Researcher: The site on this CheY-like receiver from an uncultured Caudovirales phage mixes greasy side chains with charged ones and exposed backbone. How does a minibinder cover the grease without stranding polar groups?

The target is MRLRILLIHESSRMRKLLRAKLYEAALDNDVLEADSRQSALRKLTNDVKFIIAPSSMPSVGMEDGVFDMIRHLRSWGKDRPILMLTTKQQMDEDPHLILKMAESGATDFMVIPFDARAIKLKIQCLMGVFKEEG

The starting binder is SEEEIEELLEEIEEIIDEVVEELSEEFELSDEFIYTLKFLAFLKMERNIEKYSKMSREERREVIREYLEEFIEEYREFSGNPMEFLRKIYKKIN

In silico complex, binder last:
Amino acid sequence: MRLRILLIHESSRMRKLLRAKLYEAALDNDVLEADSRQSALRKLTNDVKFIIAPSSMPSVGMEDGVFDMIRHLRSWGKDRPILMLTTKQQMDEDPHLILKMAESGATDFMVIPFDARAIKLKIQCLMGVFKEEG
Amino acid sequence: SEEEIEELLEEIEEIIDEVVEELSEEFELSDEFIYTLKFLAFLKMERNIEKYSKMSREERREVIREYLEEFIEEYREFSGNPMEFLRKIYKKIN
């Protein structure tokens, strides 16, 4: 079954690593990559069903700039899962990071590193939650 | 003073870190849930900071442990992810 995923990360190395995990999970069939906020917003279409986003984007030049992007993504696709990725270092450095993610409209988060099984189960769970209608 | 409150909040963070580490040895806790617990416990302590400023460090530690154990038990019966749990509890605290 085709699942169109928008994968947002400034680092091409990180995008390659994440795609390898998605490939191992059999979810790499329809992945759109974005390396910036502008590219992510341009590539976000109605047929994108899942978004993976970082918790930090240094090129935006502001510590909280990534959360402005998440709020924007949420405003255009209210029901789409947005999975944010973080690290133990980022979480330790900002005790309020989890609230920033929640208030920006993210659906859930995961701490890097993780294996392909973990992200597969997470994506399956989040897609199941949003497939049920009221 | 603001400086005294900031020092107390830093001490509370240290106690939370210590107790969560002890509880993570007792319970199998995911990294995501550990960070959720730390934030929720800190928030609950911060909301009652004047009450806890009158306590000893040992008394604060016991309150923190009780909060964390309650959150852990509540999460075991919760059918969502840690961020959904955070939203539920954050709404109750606010």

Modeller: Its second and fourth helices do most of the covering. Every structure and binding effect here is computed by a prediction model, not measured.

Researcher: What does Y35->D/M83->F do to the binder?

Modeller: It ranks far worse, with no reliable placement on the target. Binder Y35 lay against target K88, M91 and D92, while binder M83 nestled among M101, A102 and F109. Aspartate may repel D92, but either swap could be responsible.

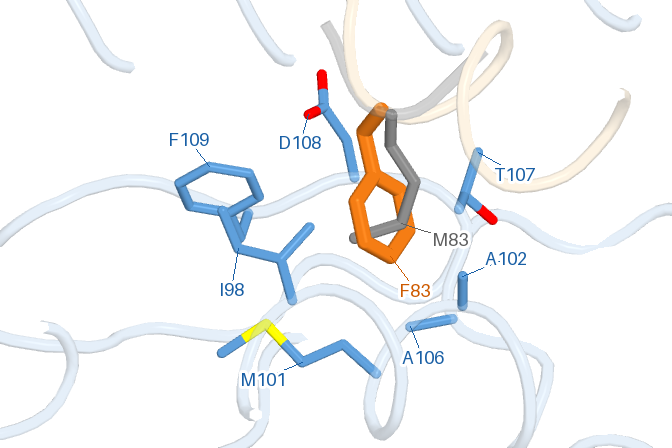
M83->F near target M101, A102 and F109, with the old side chain gray, the new one orange and target residues blue. Here and below, any dashes link polar atoms that lie close in one sampled model; the text goes by what most predictions agree on, which may be fewer bonds.

Researcher: And Y35->D/M83->Y?

Modeller: This mutant also falls far behind in the prediction, its position uncertain. Both pairs remove Y35's hydrogen bonds and put a ring at 83, so the causes remain entangled.

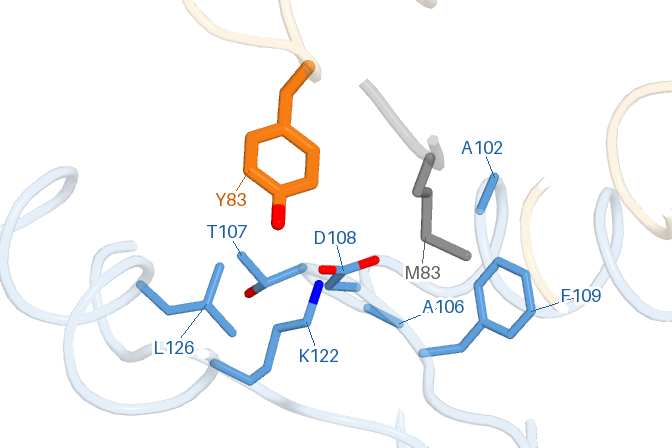
M83->Y near target A106, D108 and F109, with the mutant overlaid on the earlier design's pose.

Researcher: What about P82->H/M83->L?

Modeller: Predicted affinity is higher, making this the best design so far. Histidine hydrogen-bonds to target D108, which proline only grazed. Leucine keeps methionine's partners and adds target I98 and T107. Its branched shape may fit more snugly, though neither swap is isolated.

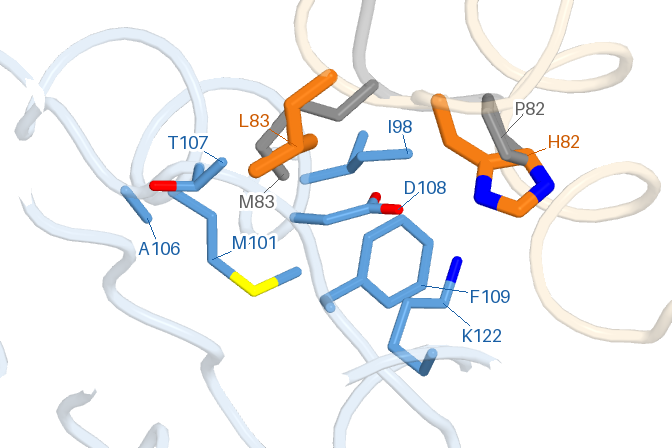
P82->H/M83->L with target I98, M101, D108 and F109.

Researcher: How does G80->M/L86->M fare on top of that?

Modeller: It ranks worse and is dropped. Binder position 80, previously without a steady partner, gains a backbone hydrogen bond with target K122, and M86 extends from target I98 to L99. Those gains don't explain the decline; perhaps the loop needs glycine's flexibility.

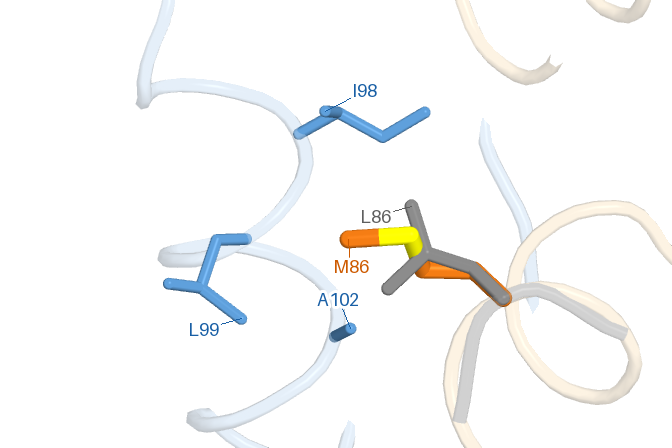
L86->M beside target I98, L99 and A102.

Researcher: What happens with S30->T/Y90->M?

Modeller: The pair is predicted to be neutral and isn't kept. Neither residue at binder position 30 engages the target steadily. Methionine touches target L99 as tyrosine did, suggesting that either nonpolar surface can cover it.

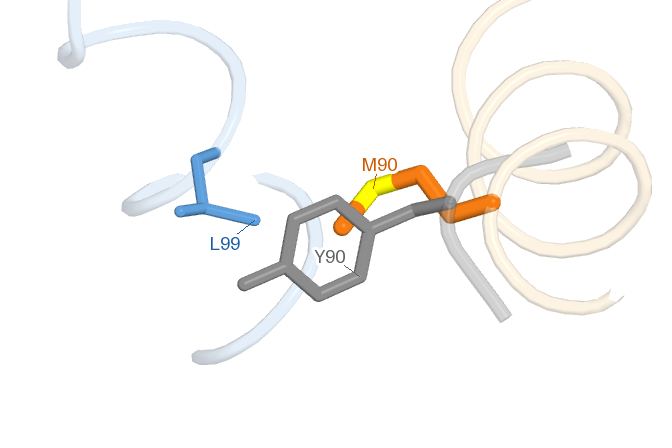
Y90->M next to target L99.

Researcher: And F39->Q?

Modeller: It comes out ahead in the prediction and becomes the best design so far. Phenylalanine rested on target I98 and L99. Glutamine touches P95 and I98 and hydrogen-bonds to the target backbone at M91, D94, L97 and I98. An amide both donates and accepts hydrogen bonds, so it probably satisfies groups that the ring could only cover. Binder L43 now meets L99, and binder F42 meets P95.

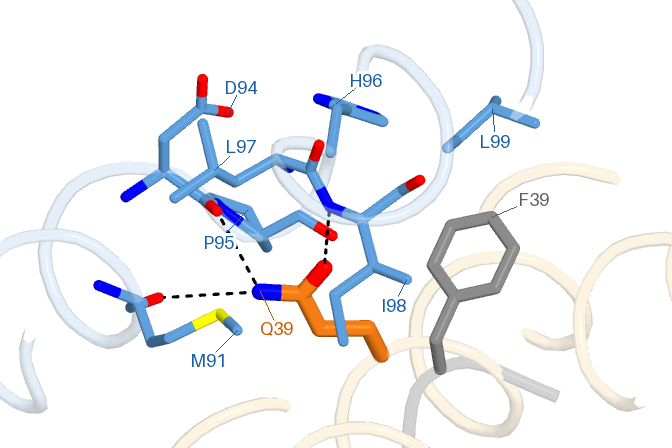
F39->Q among target M91, D94, P95, L97 and I98.

Researcher: What does D31->W change?

Modeller: Predicted affinity is about the same, so D31 stays. Tryptophan keeps the contacts with target K88 and V111 but gives up the salt bridge to K88. Its broad surface may compensate.

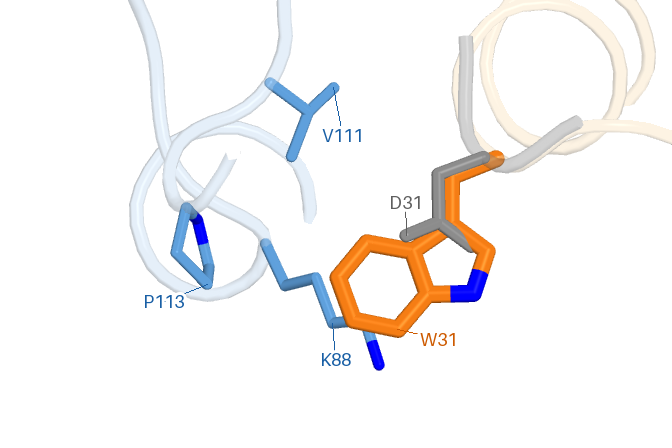
D31->W near target K88, V111 and P113.

Researcher: And F42->Y?

Modeller: It ranks about level and isn't adopted. The ring still lies against target P95 and now reaches H96, apparently adding little.

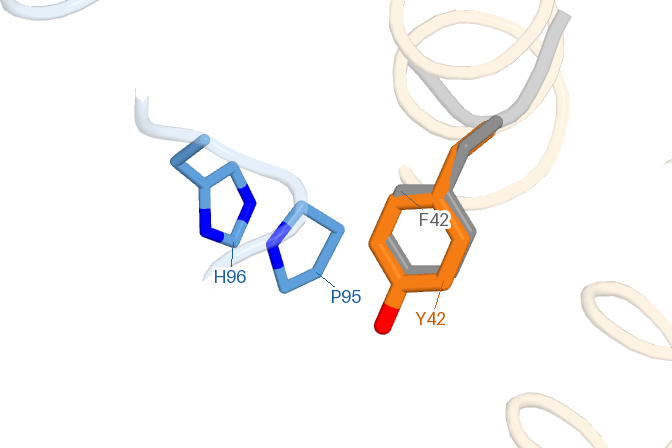
F42->Y beside target P95 and H96.

Researcher: What about L86->V?

Modeller: The prediction hardly moves, and leucine remains. Valine holds on to target I98 while trading L99 for A102, so this patch seems to tolerate a smaller hydrophobic side chain.

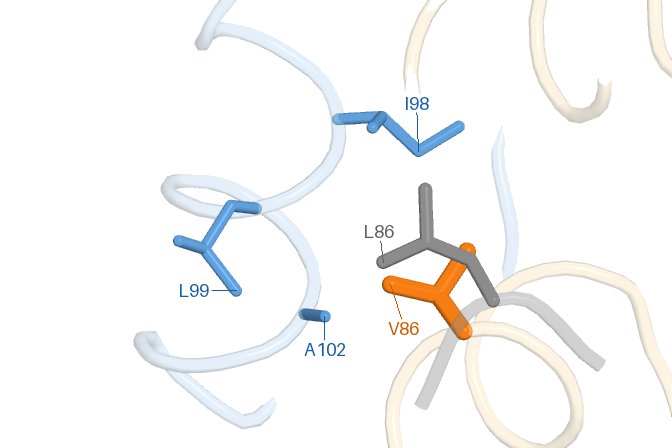
L86->V with target I98, L99 and A102.

Researcher: How does L83->Y fare?

Modeller: It is predicted to be strongly deleterious. Of leucine's broad set of target partners, tyrosine retains only A106 and T107. Farther away, binder D31 loses its salt bridge to K88 and binder Y35 its hydrogen bond to D92. The bulky ring probably fits poorly and shifts the binder.

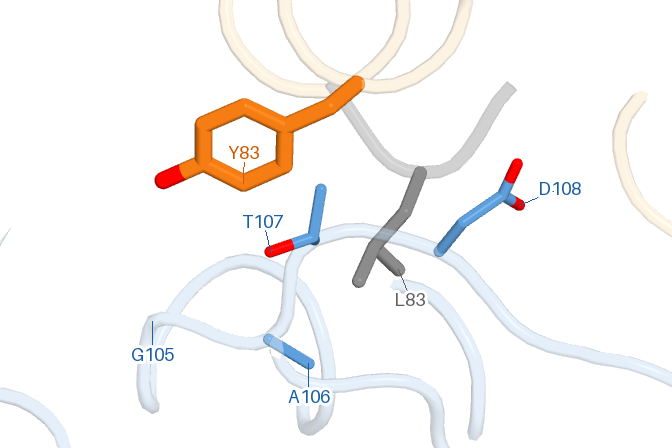
L83->Y near target A106, T107 and D108, with the old binder overlaid on the new pose.

Researcher: And E46->R?

Modeller: Predicted affinity is much lower. Both side chains hydrogen-bond to target H96, so that contact doesn't explain it. However, binder Q39 loses its bond to M91's backbone, and binder Y35 its packing against D92. The longer, oppositely charged arginine may unsettle their helix.

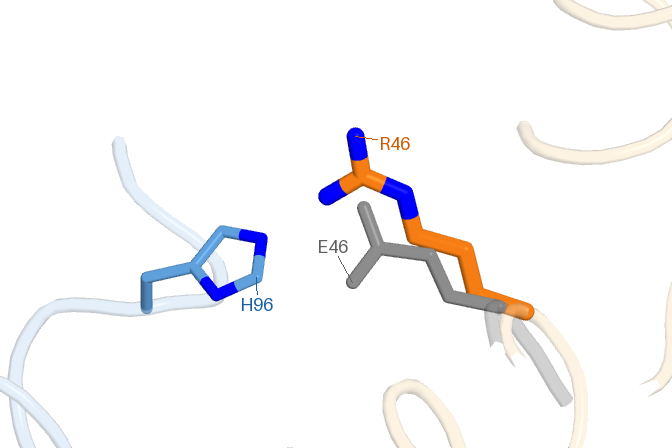
E46->R beside target H96.

Researcher: What does N81->H do?

Modeller: It is expected to hurt badly. Asparagine hydrogen-bonded to the backbone of target T107; histidine loses that bond, though it stays against D108 and reaches L126. Despite gains elsewhere, the D31 salt bridge and Y35's bond to target D92 also go. The small amide's geometry probably matters in this binder loop.

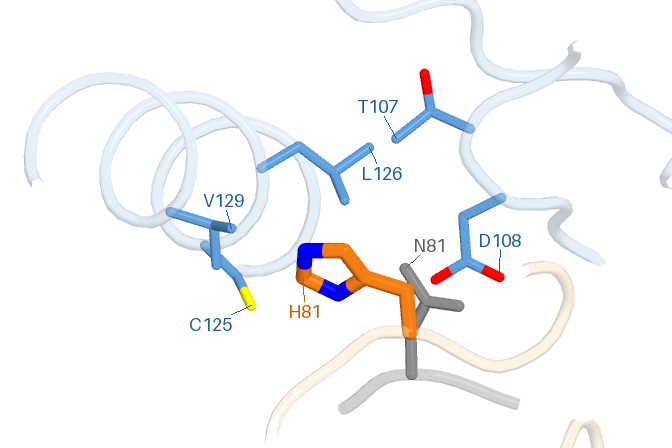
N81->H near target T107, D108 and L126.

Researcher: What about L43->F/R87->E?

Modeller: The mutant ranks far worse. Binder position 43 loses steady contact with target L99. Glutamate still touches target A102 but lacks arginine's hydrogen bonds to the A102 and A106 backbone, plausibly because it cannot donate to carbonyls. Either loss could contribute.

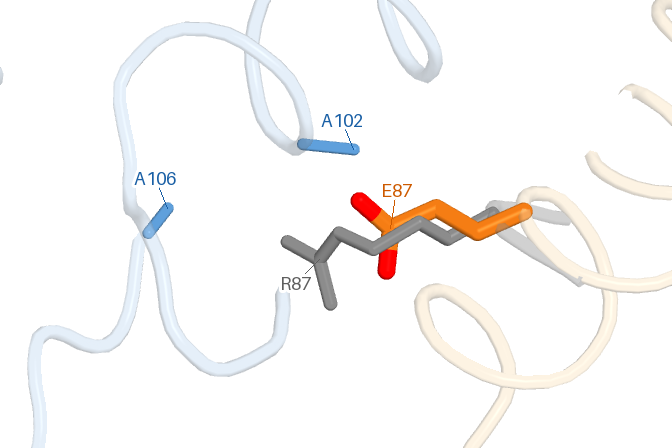
R87->E beside target A102 and A106.

Researcher: And L43->K/L86->E?

Modeller: That lands far behind in the prediction. Lysine still touches target L99, while glutamate keeps I98 but loses L99. Binder E46's bond to H96 and Q39's to M91 also disappear. Charges against this greasy patch are probably costly, though their separate effects are unknown.

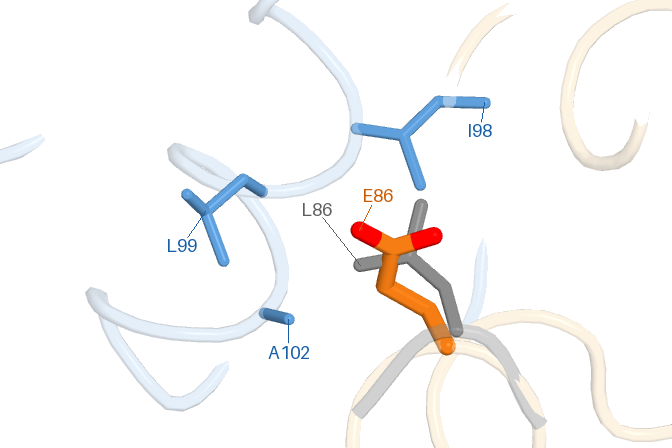
L86->E near target I98, L99 and A102.

Researcher: How does E32->V do?

Modeller: Predicted affinity drops sharply. Glutamate stretched along target F109, M110 and V111 and hydrogen-bonded to V111's backbone. Valine touches only F109, and likely lacks both the reach and the polar tip that this strand calls for.

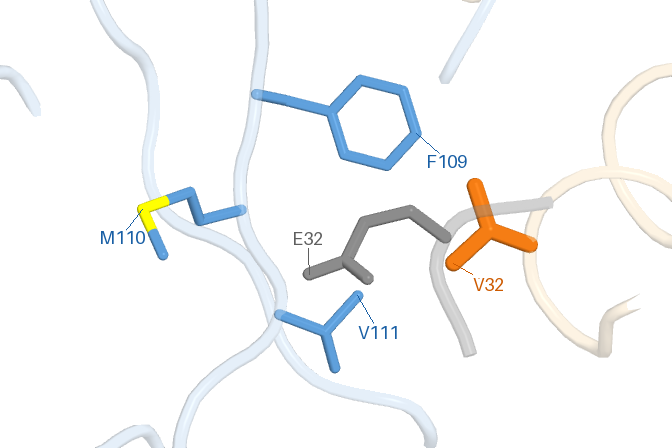
E32->V against target F109, M110 and V111.

Researcher: And L83->F/R87->F?

Modeller: The pair is predicted to be highly deleterious. Binder F83 keeps all of leucine's partners. Binder F87 touches target A102 and E103 but forfeits arginine's backbone hydrogen bonds, and the links from D31 to K88 and Y35 to D92 weaken. The lost bonds are a plausible cause, though crowding at 83 can't be excluded.

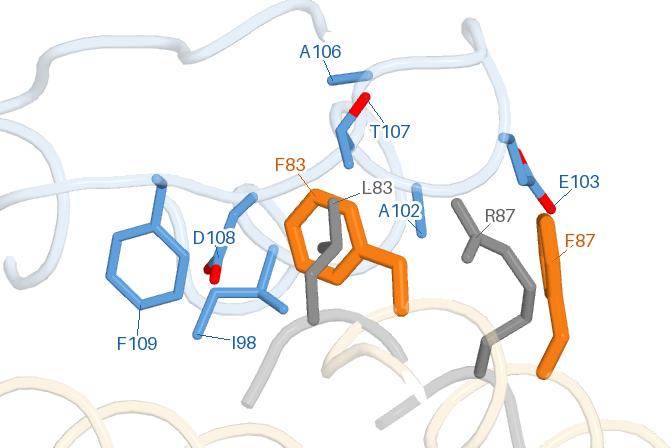
L83->F/R87->F with target I98, A102, E103, A106 and F109.

Researcher: Which design is best overall?

Modeller: The one carrying F39->Q/P82->H/M83->L. It ranks far better than the start, with a confidently predicted interface, although H82's bond to target D108 comes and goes between models.

Its sequence is SEEEIEELLEEIEEIIDEVVEELSEEFELSDEFIYTLKQLAFLKMERNIEKYSKMSREERREVIREYLEEFIEEYREFSGNHLEFLRKIYKKIN

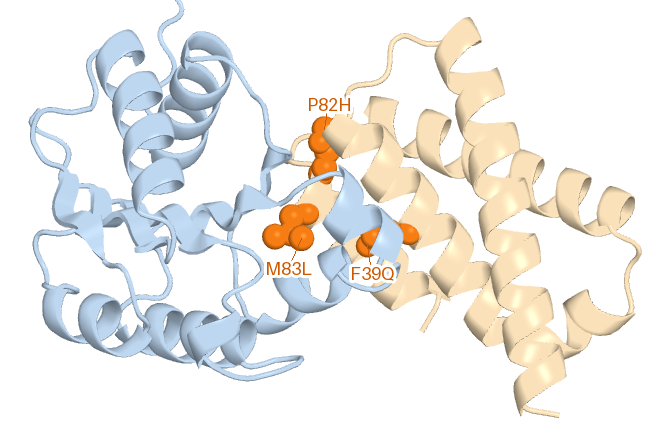
The final complex, with the target pale blue, the binder pale orange and side chains that differ from the start as orange spheres.

Researcher: So what does this target want from a binder?

Modeller: The predictions favor nonpolar cover for target I98, L99, M101 and A102, surrounded by polar side chains that reach the target's backbone. On the binder, that means leucine at 83 and hydrophobic residues at 43, 86 and 90, together with Q39 at the loop around P95, E32 at V111, N81 at T107, and R87 at A102 and A106. Binder Y35 and E46 add hydrogen bonds to target D92 and H96. Positions 31, 42, 86 and 90 show some latitude.

The predictions disfavor tyrosine at 83, arginine at 46, histidine at 81 and valine at 32. On evidence from paired swaps alone, they also argue against charges facing I98 and L99, aspartate at 35, and replacing R87 with a side chain that cannot donate hydrogen bonds.